Side-chain replacements in a helical minibinder against a lipocalin-like protein

The starting design was a 94-residue minibinder that rested its first and third helices against a lipocalin-like domain-containing protein from Flavobacteriaceae. All structures and binding effects described here were computed, and none was measured.

Target sequence: MKKLLYVLVIISLWTASNCSKIPENNDPIIGIWSKEEQNEKNSKLRQEWIFNDAYLGRHHQYQDNQKIVQTDFKWSQEEGVYTLTYPGTEMLNDKVRMQTAIDIEMLEDLQGNLFALRDSLWLCCD

Starting binder sequence: EFSKVLKEIQKIVKKVEKEAKEEIKKNNVKSEEEMKEIIKELLEDAKEEIMKILEKLKGKYGPAMIKQFYERVIKKVEKKLKKIIKKFIRKKLK

Computed backbone of the complex, before any changes:
């Protein structure tokens, strides 16, 4: 009875310590990325990907500044390639790489086409 | 494609930076305002070259995205050139 109580207390302390050692996701892709397009009708289409530290994200589509699509995505990274999947939708998977050129952060697809730019008015203002 | 365009733009940015440094060395006796005018002319030449390169992306990306990318590139070039001018002014005041 006496030693069981001490063991339970010690295990609780170890569990709390181990919880504080849970690896943090500090992937540089975390944040907001956007892509703007203008179609044939002079209508502005903007896409936004918000990556969070739980390997999840939110994708938005805006038409003329009105949100028309909102969906969740999952992401993963292996050897510098990020895979975005959109469960519960008809959207195809996206595969992208991070690229930085002239201090501009961007995502490129595997063909080297621009996928999105980091949405960072704050990063541009220093 | 896009990565090729990025490499061409990087070359232009490095060229403008090099030319700005050379103009500062060559024109050390000029005033701050005279040097800013010289650097502004270099920037305008770079803007023209960068825009010509970005025309290769027409039909693949929308004009709004090309404009956004152009503005970000030019802002980065301006920031680099401002640093070069600040170093010139600080050195001249000694």
């Amino acid at each position: 009875m006496k030693k069981l109580l001490y063991v339970l207390v010690i295990i609780s302390l170890w569990t709390a310590s181990n919880c504080s050692k849970i690896p943090e996701n500090n992937d540089p892709i975390i944040g907001i990325w956007s892509k703007e397009e203008q179609n044939e009708k002079n209508s502005k289409l903007r896409q936004e990907w918000i990556f969070n530290d739980a390997y999840l994200g939110r994708h938005h589509q805006y038409q003329d500044n009105q949100k028309i699509v909102q969906t969740d995505f999952k992401w993963s990274q292996e050897e510098g390639v990020y895979t975005l999947t959109y469960p519960g939708t008809e959207m195809l998977n996206d595969k992208v790489r991070m690229q930085t050129a002239i201090d501009i952060e961007m995502l490129e697809d595997l063909q080297g086409n621009l996928f999105a730019l980091r949405d960072s008015l704050w990063l541009c203002c220093d | 494609e896009f990565s090729k365009v990025l490499k061409e733009i990087q070359k232009i940015v490095k060229k403008v930076e090099k030319e700005a440094k050379e103009e500062i060395k060559k024109n050390n006796v000029k005033s701050e305002e005279e040097m800013k005018e010289i650097i502004k002319e270099l920037l305008e030449d770079a803007k023209e070259e960068i825009m010509k390169i970005l025309e290769k992306l027409k039909g693949k990306y929308g004009p709004a995205m090309i404009k956004q990318f152009y503005e970000r590139v030019i802002k980065k070039v301006e920031k680099k050139l401002k640093k070069i001018i600040k170093k010139f002014i600080r050195k001249k005041l000694k």

In the first helix, binder F2, L6, Q10 and V13 lay along a target surface that included A101, I102 and M106. In the third, binder M65, Q68, F69, R72, V73 and K76 covered a stretch running from target K35 across L117 to I104 and D103. Binder Y61, in the loop preceding that helix, met target N113 and L114. Each design was compared with the parent sequence, meaning the best one obtained up to that point. All replacements were in the binder.

The first design carried L6M, at a first-helix leucine that contacted target Q99, A101 and M106. Predicted binding was unchanged, and the parent was kept. Methionine retained target A101 and reached I102 in place of Q99 and M106, while binder K76 lost its hydrogen bond to the target D103 backbone. The altered contacts apparently balanced out.

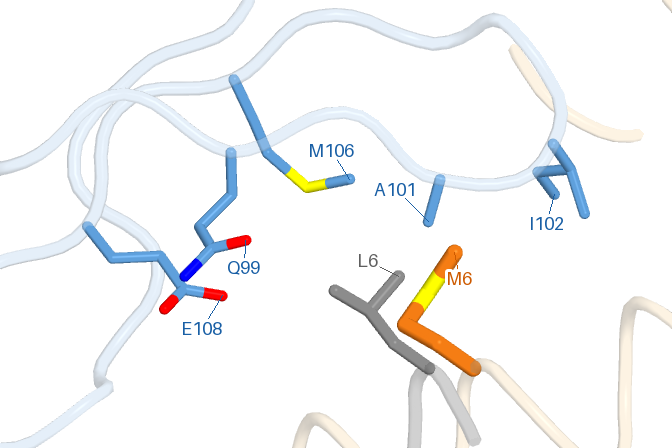
L6M near target Q99, A101, I102 and M106, with the old side chain in gray, the new one in orange and target residues in blue. Dashes in these pictures mark polar contacts in a single prediction; some don't hold up in repeat predictions, and the text doesn't count them.

M65R replaced a third-helix methionine that lay against target K35 and L114. Predicted affinity was lower. The variant could not be placed reliably on the target, so its contacts were unknown. A charged guanidinium group may have been a poor substitute for a nonpolar side chain between a leucine and a lysine.

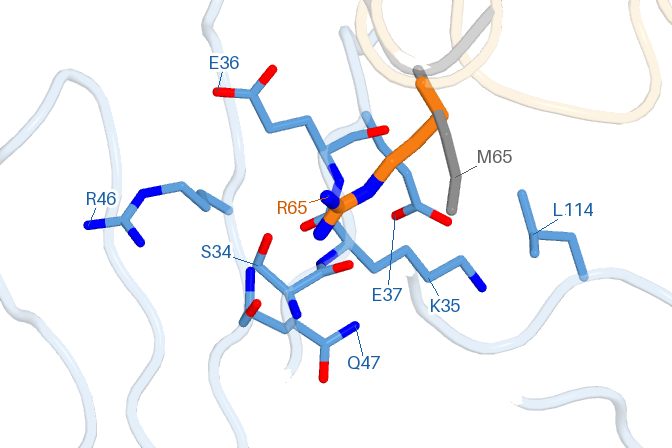
M65R, overlaid on the parent pose, near target K35, E36 and L114.

A64K+V73F altered two third-helix residues: A64 grazed target E36 and Q38, and V73 sat against target I102 and I104. The design came out behind in the prediction and had no well-defined binding mode. Both replacements added bulk and could have crowded the interface, but their effects could not be separated.

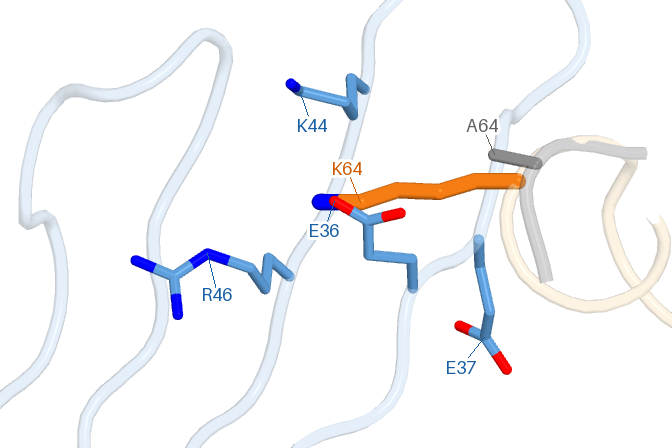
A64K, overlaid on the parent pose, near target E36, E37, K44 and R46.

Y61I+A64K combined the same lysine with replacement of the loop tyrosine, which contacted target N113 and L114 and hydrogen-bonded to the L114 backbone. Predicted binding was reduced, and the placement was again uncertain. Isoleucine lacks the ring and hydroxyl of tyrosine, which may have mattered. However, A64K was common to both double replacements and was never tested alone, so it could equally have been responsible.

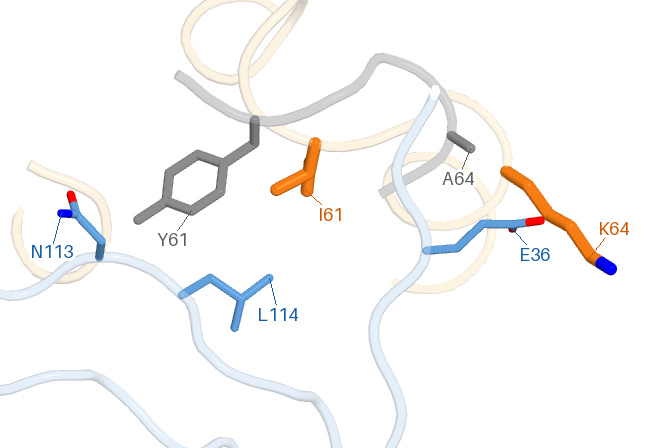
Y61I+A64K with target E36, N113 and L114.

R72A shortened a third-helix arginine that rested on target I104 and L117 and hydrogen-bonded to the target R118 backbone. Predicted affinity increased greatly, and this design became the parent sequence. Alanine only brushed target I104 and L117, and the hydrogen bond was gone. A long, charged side chain at this nonpolar patch had probably cost more than its contacts returned, perhaps by keeping the helix from settling closely.

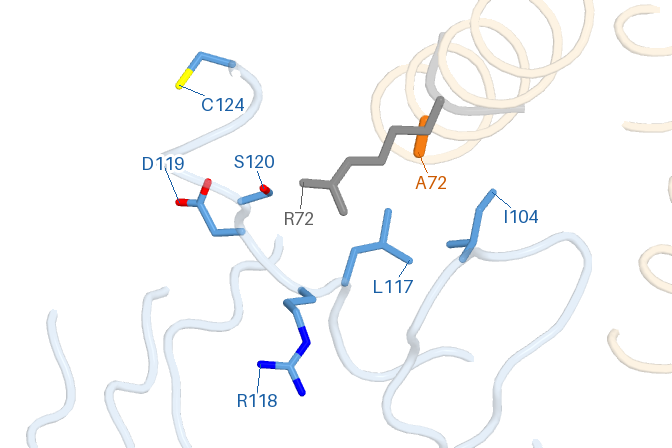
R72A with target I104, L117 and R118.

K75L replaced a third-helix lysine that had only marginal contact with target L123. The prediction showed essentially no difference, and the parent was retained. Leucine made similarly faint contact with target W122, suggesting that the position was too peripheral for a hydrophobic side chain to bury much surface.

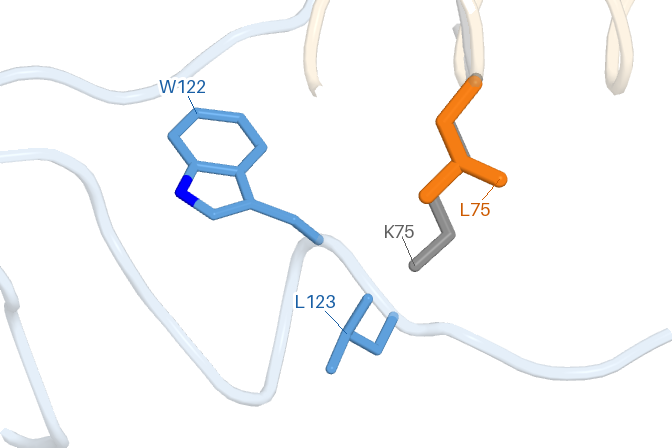
K75L beside target W122 and L123.

K80E reversed the charge of a third-helix lysine that formed a salt bridge with target D103 in the current parent. Predicted affinity fell sharply. Glutamate made no persistent target contact. Binder K76 also lost its hold on the target D103 backbone and I104, and binder F69 left target L114, although F69 and A72 gained contact with target I104. Exchanging attraction to the aspartate for repulsion probably unsettled this part of the helix.

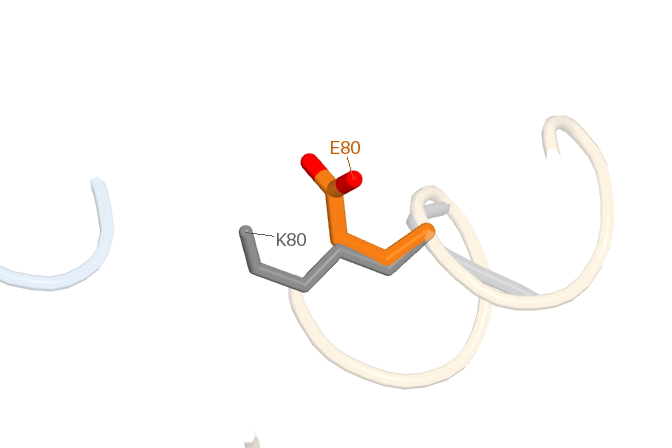
K80E, with the parent binder overlaid on the variant pose and no target residue near enough to be drawn.

K76Q replaced the lysine one helical turn earlier, which touched target D103 and I104 and hydrogen-bonded to the D103 backbone. Predicted binding was improved, and the replacement was carried forward alongside R72A. Glutamine kept contact with both residues, though without the hydrogen bond in this model. The contacts did not explain the gain, but a neutral amide may have been easier to accommodate beside the isoleucine.

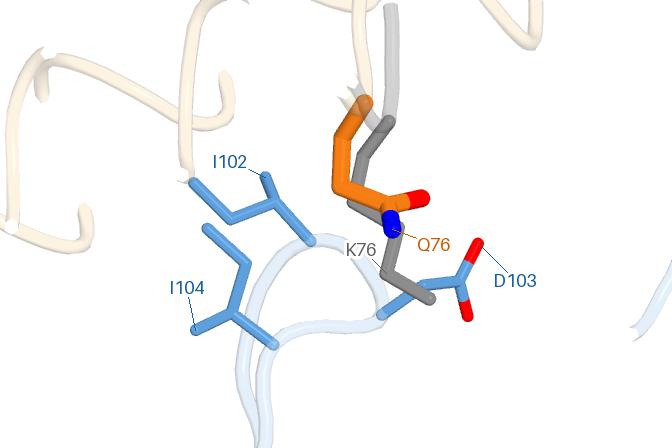
K76Q with target I102, D103 and I104.

F69M exchanged a third-helix phenylalanine that lay against target L114 and L117. The design came out far behind in the prediction, and no dependable complex was obtained. A flexible, linear side chain may have filled this hydrophobic site less well than the rigid ring.

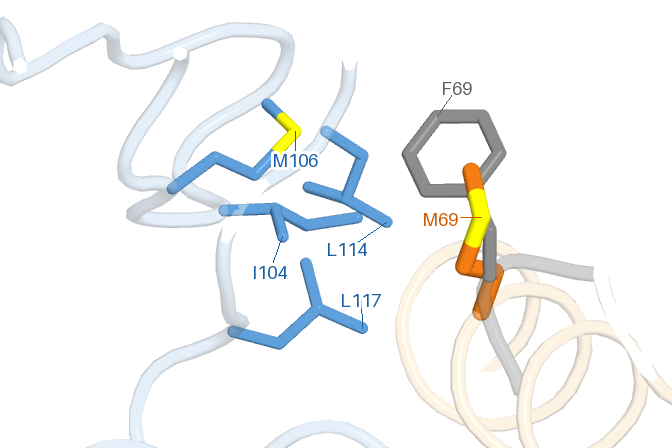
F69M among target I104, M106, L114 and L117.

I9L+Q10E changed adjacent first-helix residues at target I102, which I9 scarcely reached and Q10 contacted directly. Predicted affinity was higher, and both replacements entered the parent sequence. Binder L9 now sat against target I102, as did E10. Elsewhere, binder A72 closed on target I104 and binder Q76 hydrogen-bonded to the target D103 backbone, while binder Y61 lost target N113. Better enclosure of I102 was a plausible cause, but neither replacement could be credited individually.

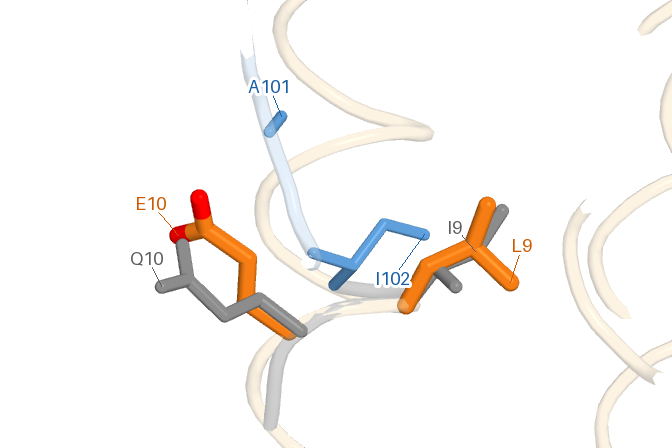
I9L+Q10E with target A101 and I102.

L6M was then tested in this new parent, where L6 contacted target A101 and M106. Predicted affinity decreased. Methionine kept both contacts and added target I102, but binder L9 lost I102 and binder A72 lost target I104. Methionine may have competed with the newly introduced L9 for the same surface, which would explain why the replacement had been neutral earlier.

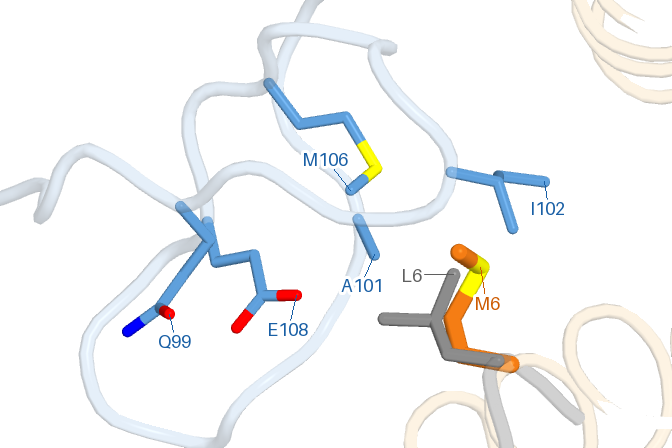
L6M with target A101, I102 and M106.

F69L replaced the phenylalanine, which by now contacted target M106, L114 and L117. Predicted binding was about the same, and F69 was retained. Leucine kept only target L117; binder V73 lost target I102, and binder Y61 regained target N113. An aromatic ring was therefore not essential in this parent. Branched leucine may have held its shape better than methionine, although the two were tested in different parents.

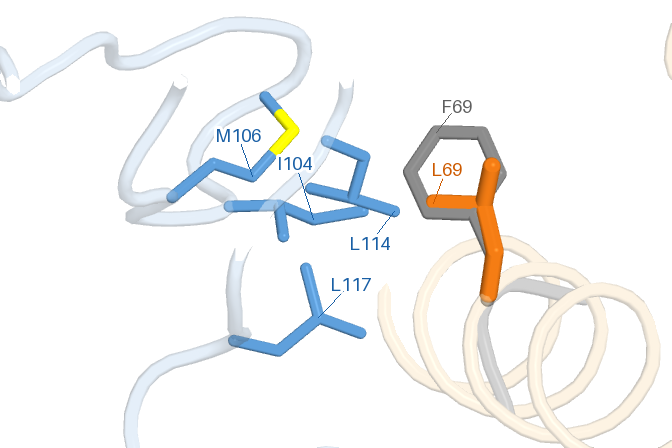
F69L among target I104, M106, L114 and L117.

E10I replaced the first-helix glutamate that rested on target I102. The design came out level with the parent in the prediction and was not adopted. Isoleucine made the same contact, suggesting that the position needed some aliphatic surface but not a negative charge.

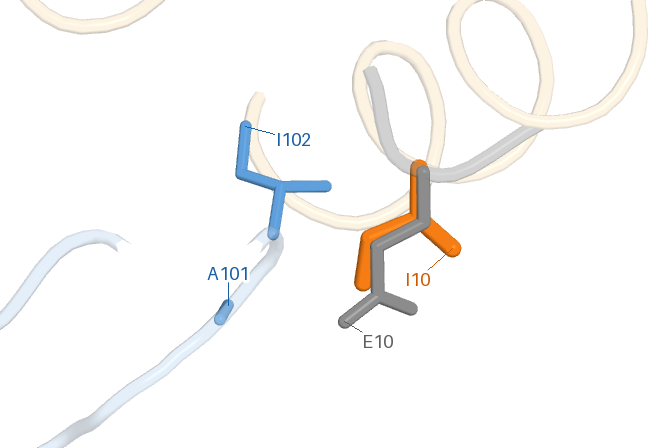
E10I next to target A101 and I102.

M65L replaced a methionine that now touched target K35, L114 and F115 and shared a backbone-to-backbone hydrogen bond with target E36. Predicted binding was unchanged, so methionine stayed. Leucine preserved all of these except the F115 contact, while binder Q76 lost its hydrogen bond to the target D103 backbone. Together with M65R, this suggested that nonpolar character mattered more here than exact shape.

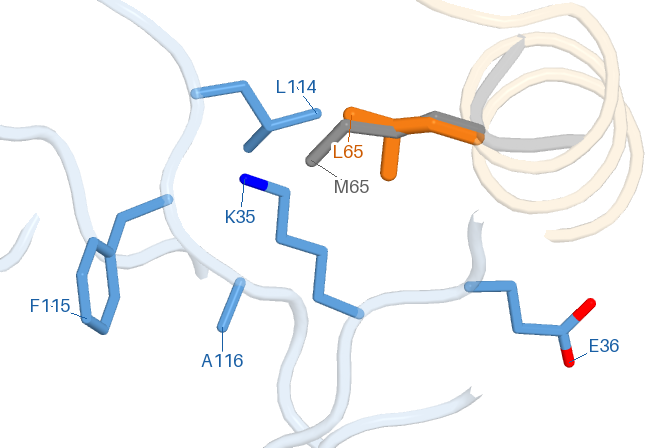
M65L with target K35, E36, L114 and F115.

A72M lengthened the alanine that lay against target I104. Predicted affinity was much lower, even though methionine contacted both target I104 and L117. Arginine had touched the same pair and had also fared far worse than alanine. Because methionine is uncharged, size was the likelier common cause, with either long side chain propping the helix away from the target.

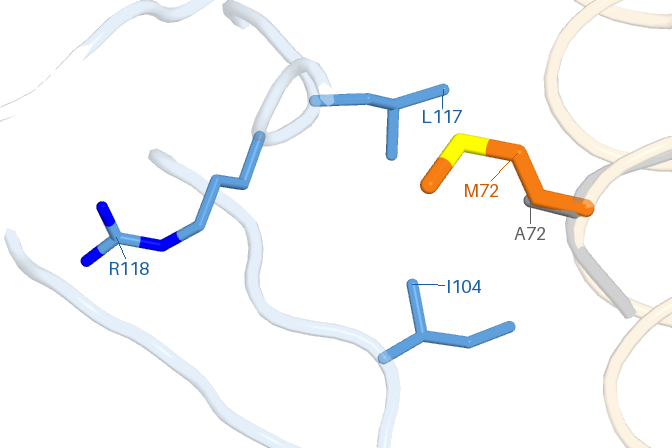
A72M with target I104, L117 and R118.

D45E+K60H changed a second-helix aspartate with no lasting target contact and a loop lysine that touched and hydrogen-bonded to target N113. Predicted affinity was essentially unaltered, and neither replacement was kept. Neither new residue engaged the target consistently. The lysine's hydrogen bond thus appeared dispensable, unless D45E had offset its loss.

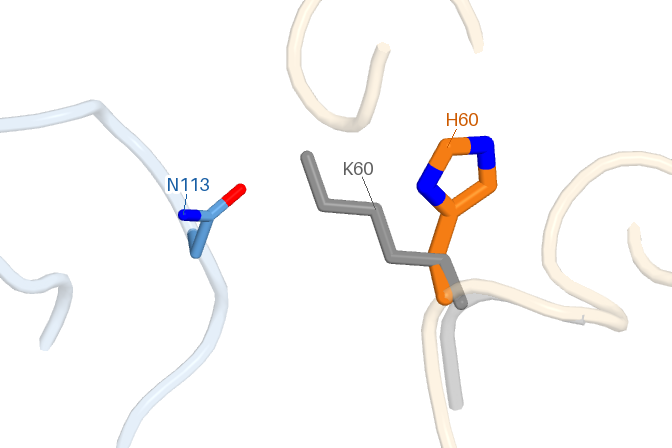
K60H near target N113.

L6M+K80R replaced the leucine at target A101 and M106 and the lysine paired with target D103. Predicted binding was reduced. Arginine preserved the salt bridge, and both new residues reached target I102. Binder L9 again lost I102, while binder Y61 regained target N113. L6M alone had been unfavorable in this parent and could account for the result, leaving the effect of K80R unresolved.

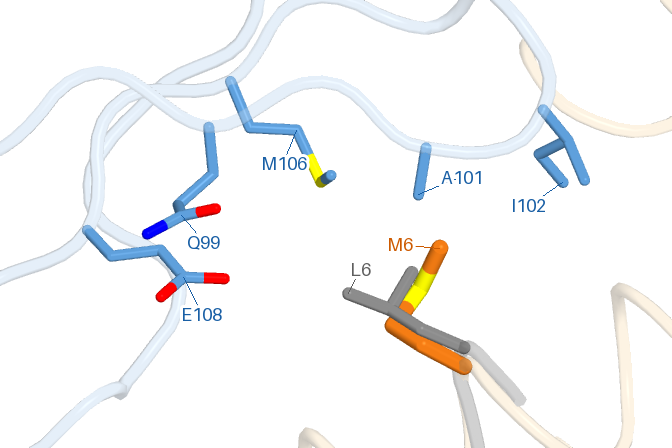
L6M with target Q99, A101, I102 and M106.

The best design overall was I9L+Q10E+R72A+K76Q. It had a confidently modelled interface and came out far ahead of the starting design in the prediction.

Final binder sequence: EFSKVLKELEKIVKKVEKEAKEEIKKNNVKSEEEMKEIIKELLEDAKEEIMKILEKLKGKYGPAMIKQFYEAVIKQVEKKLKKIIKKFIRKKLK

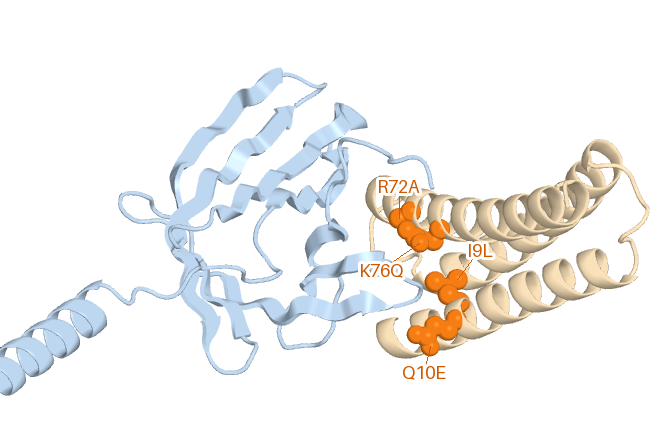
The final complex, with the target in pale blue, the binder in pale orange and side chains that differ from the start as orange spheres.

Against this target, the predictions favored close nonpolar packing bordered by polar contacts. Binder F2 and L6 covered target M106, while binder L9, E10, V13 and V73 surrounded target I102; of these, F2 and V13 were never varied. Leucine was preferred to methionine at binder position 6 once L9 and E10 were present, and position 10 accepted glutamate or isoleucine. Around target L114 and L117, the predictions favored methionine or leucine at binder position 65 and phenylalanine or leucine at 69. The largest predicted effects called for a small residue at binder position 72, facing target I104, and a positive charge at 80, facing target D103. Between them, glutamine was preferred to lysine at 76. At the other end of the interface, binder Y61 hydrogen-bonded to the target L114 backbone, the untested Q68 did so to target S34 and E36, and binder A64 fitted against target E36, E37 and Q38.

The predictions argued against long side chains at binder position 72, an acid at 80, arginine at 65 and methionine at 69. A64K, V73F and Y61I were disfavored only in combination. Added contacts were an unreliable guide, since removing a side chain's contacts gave the largest predicted gain.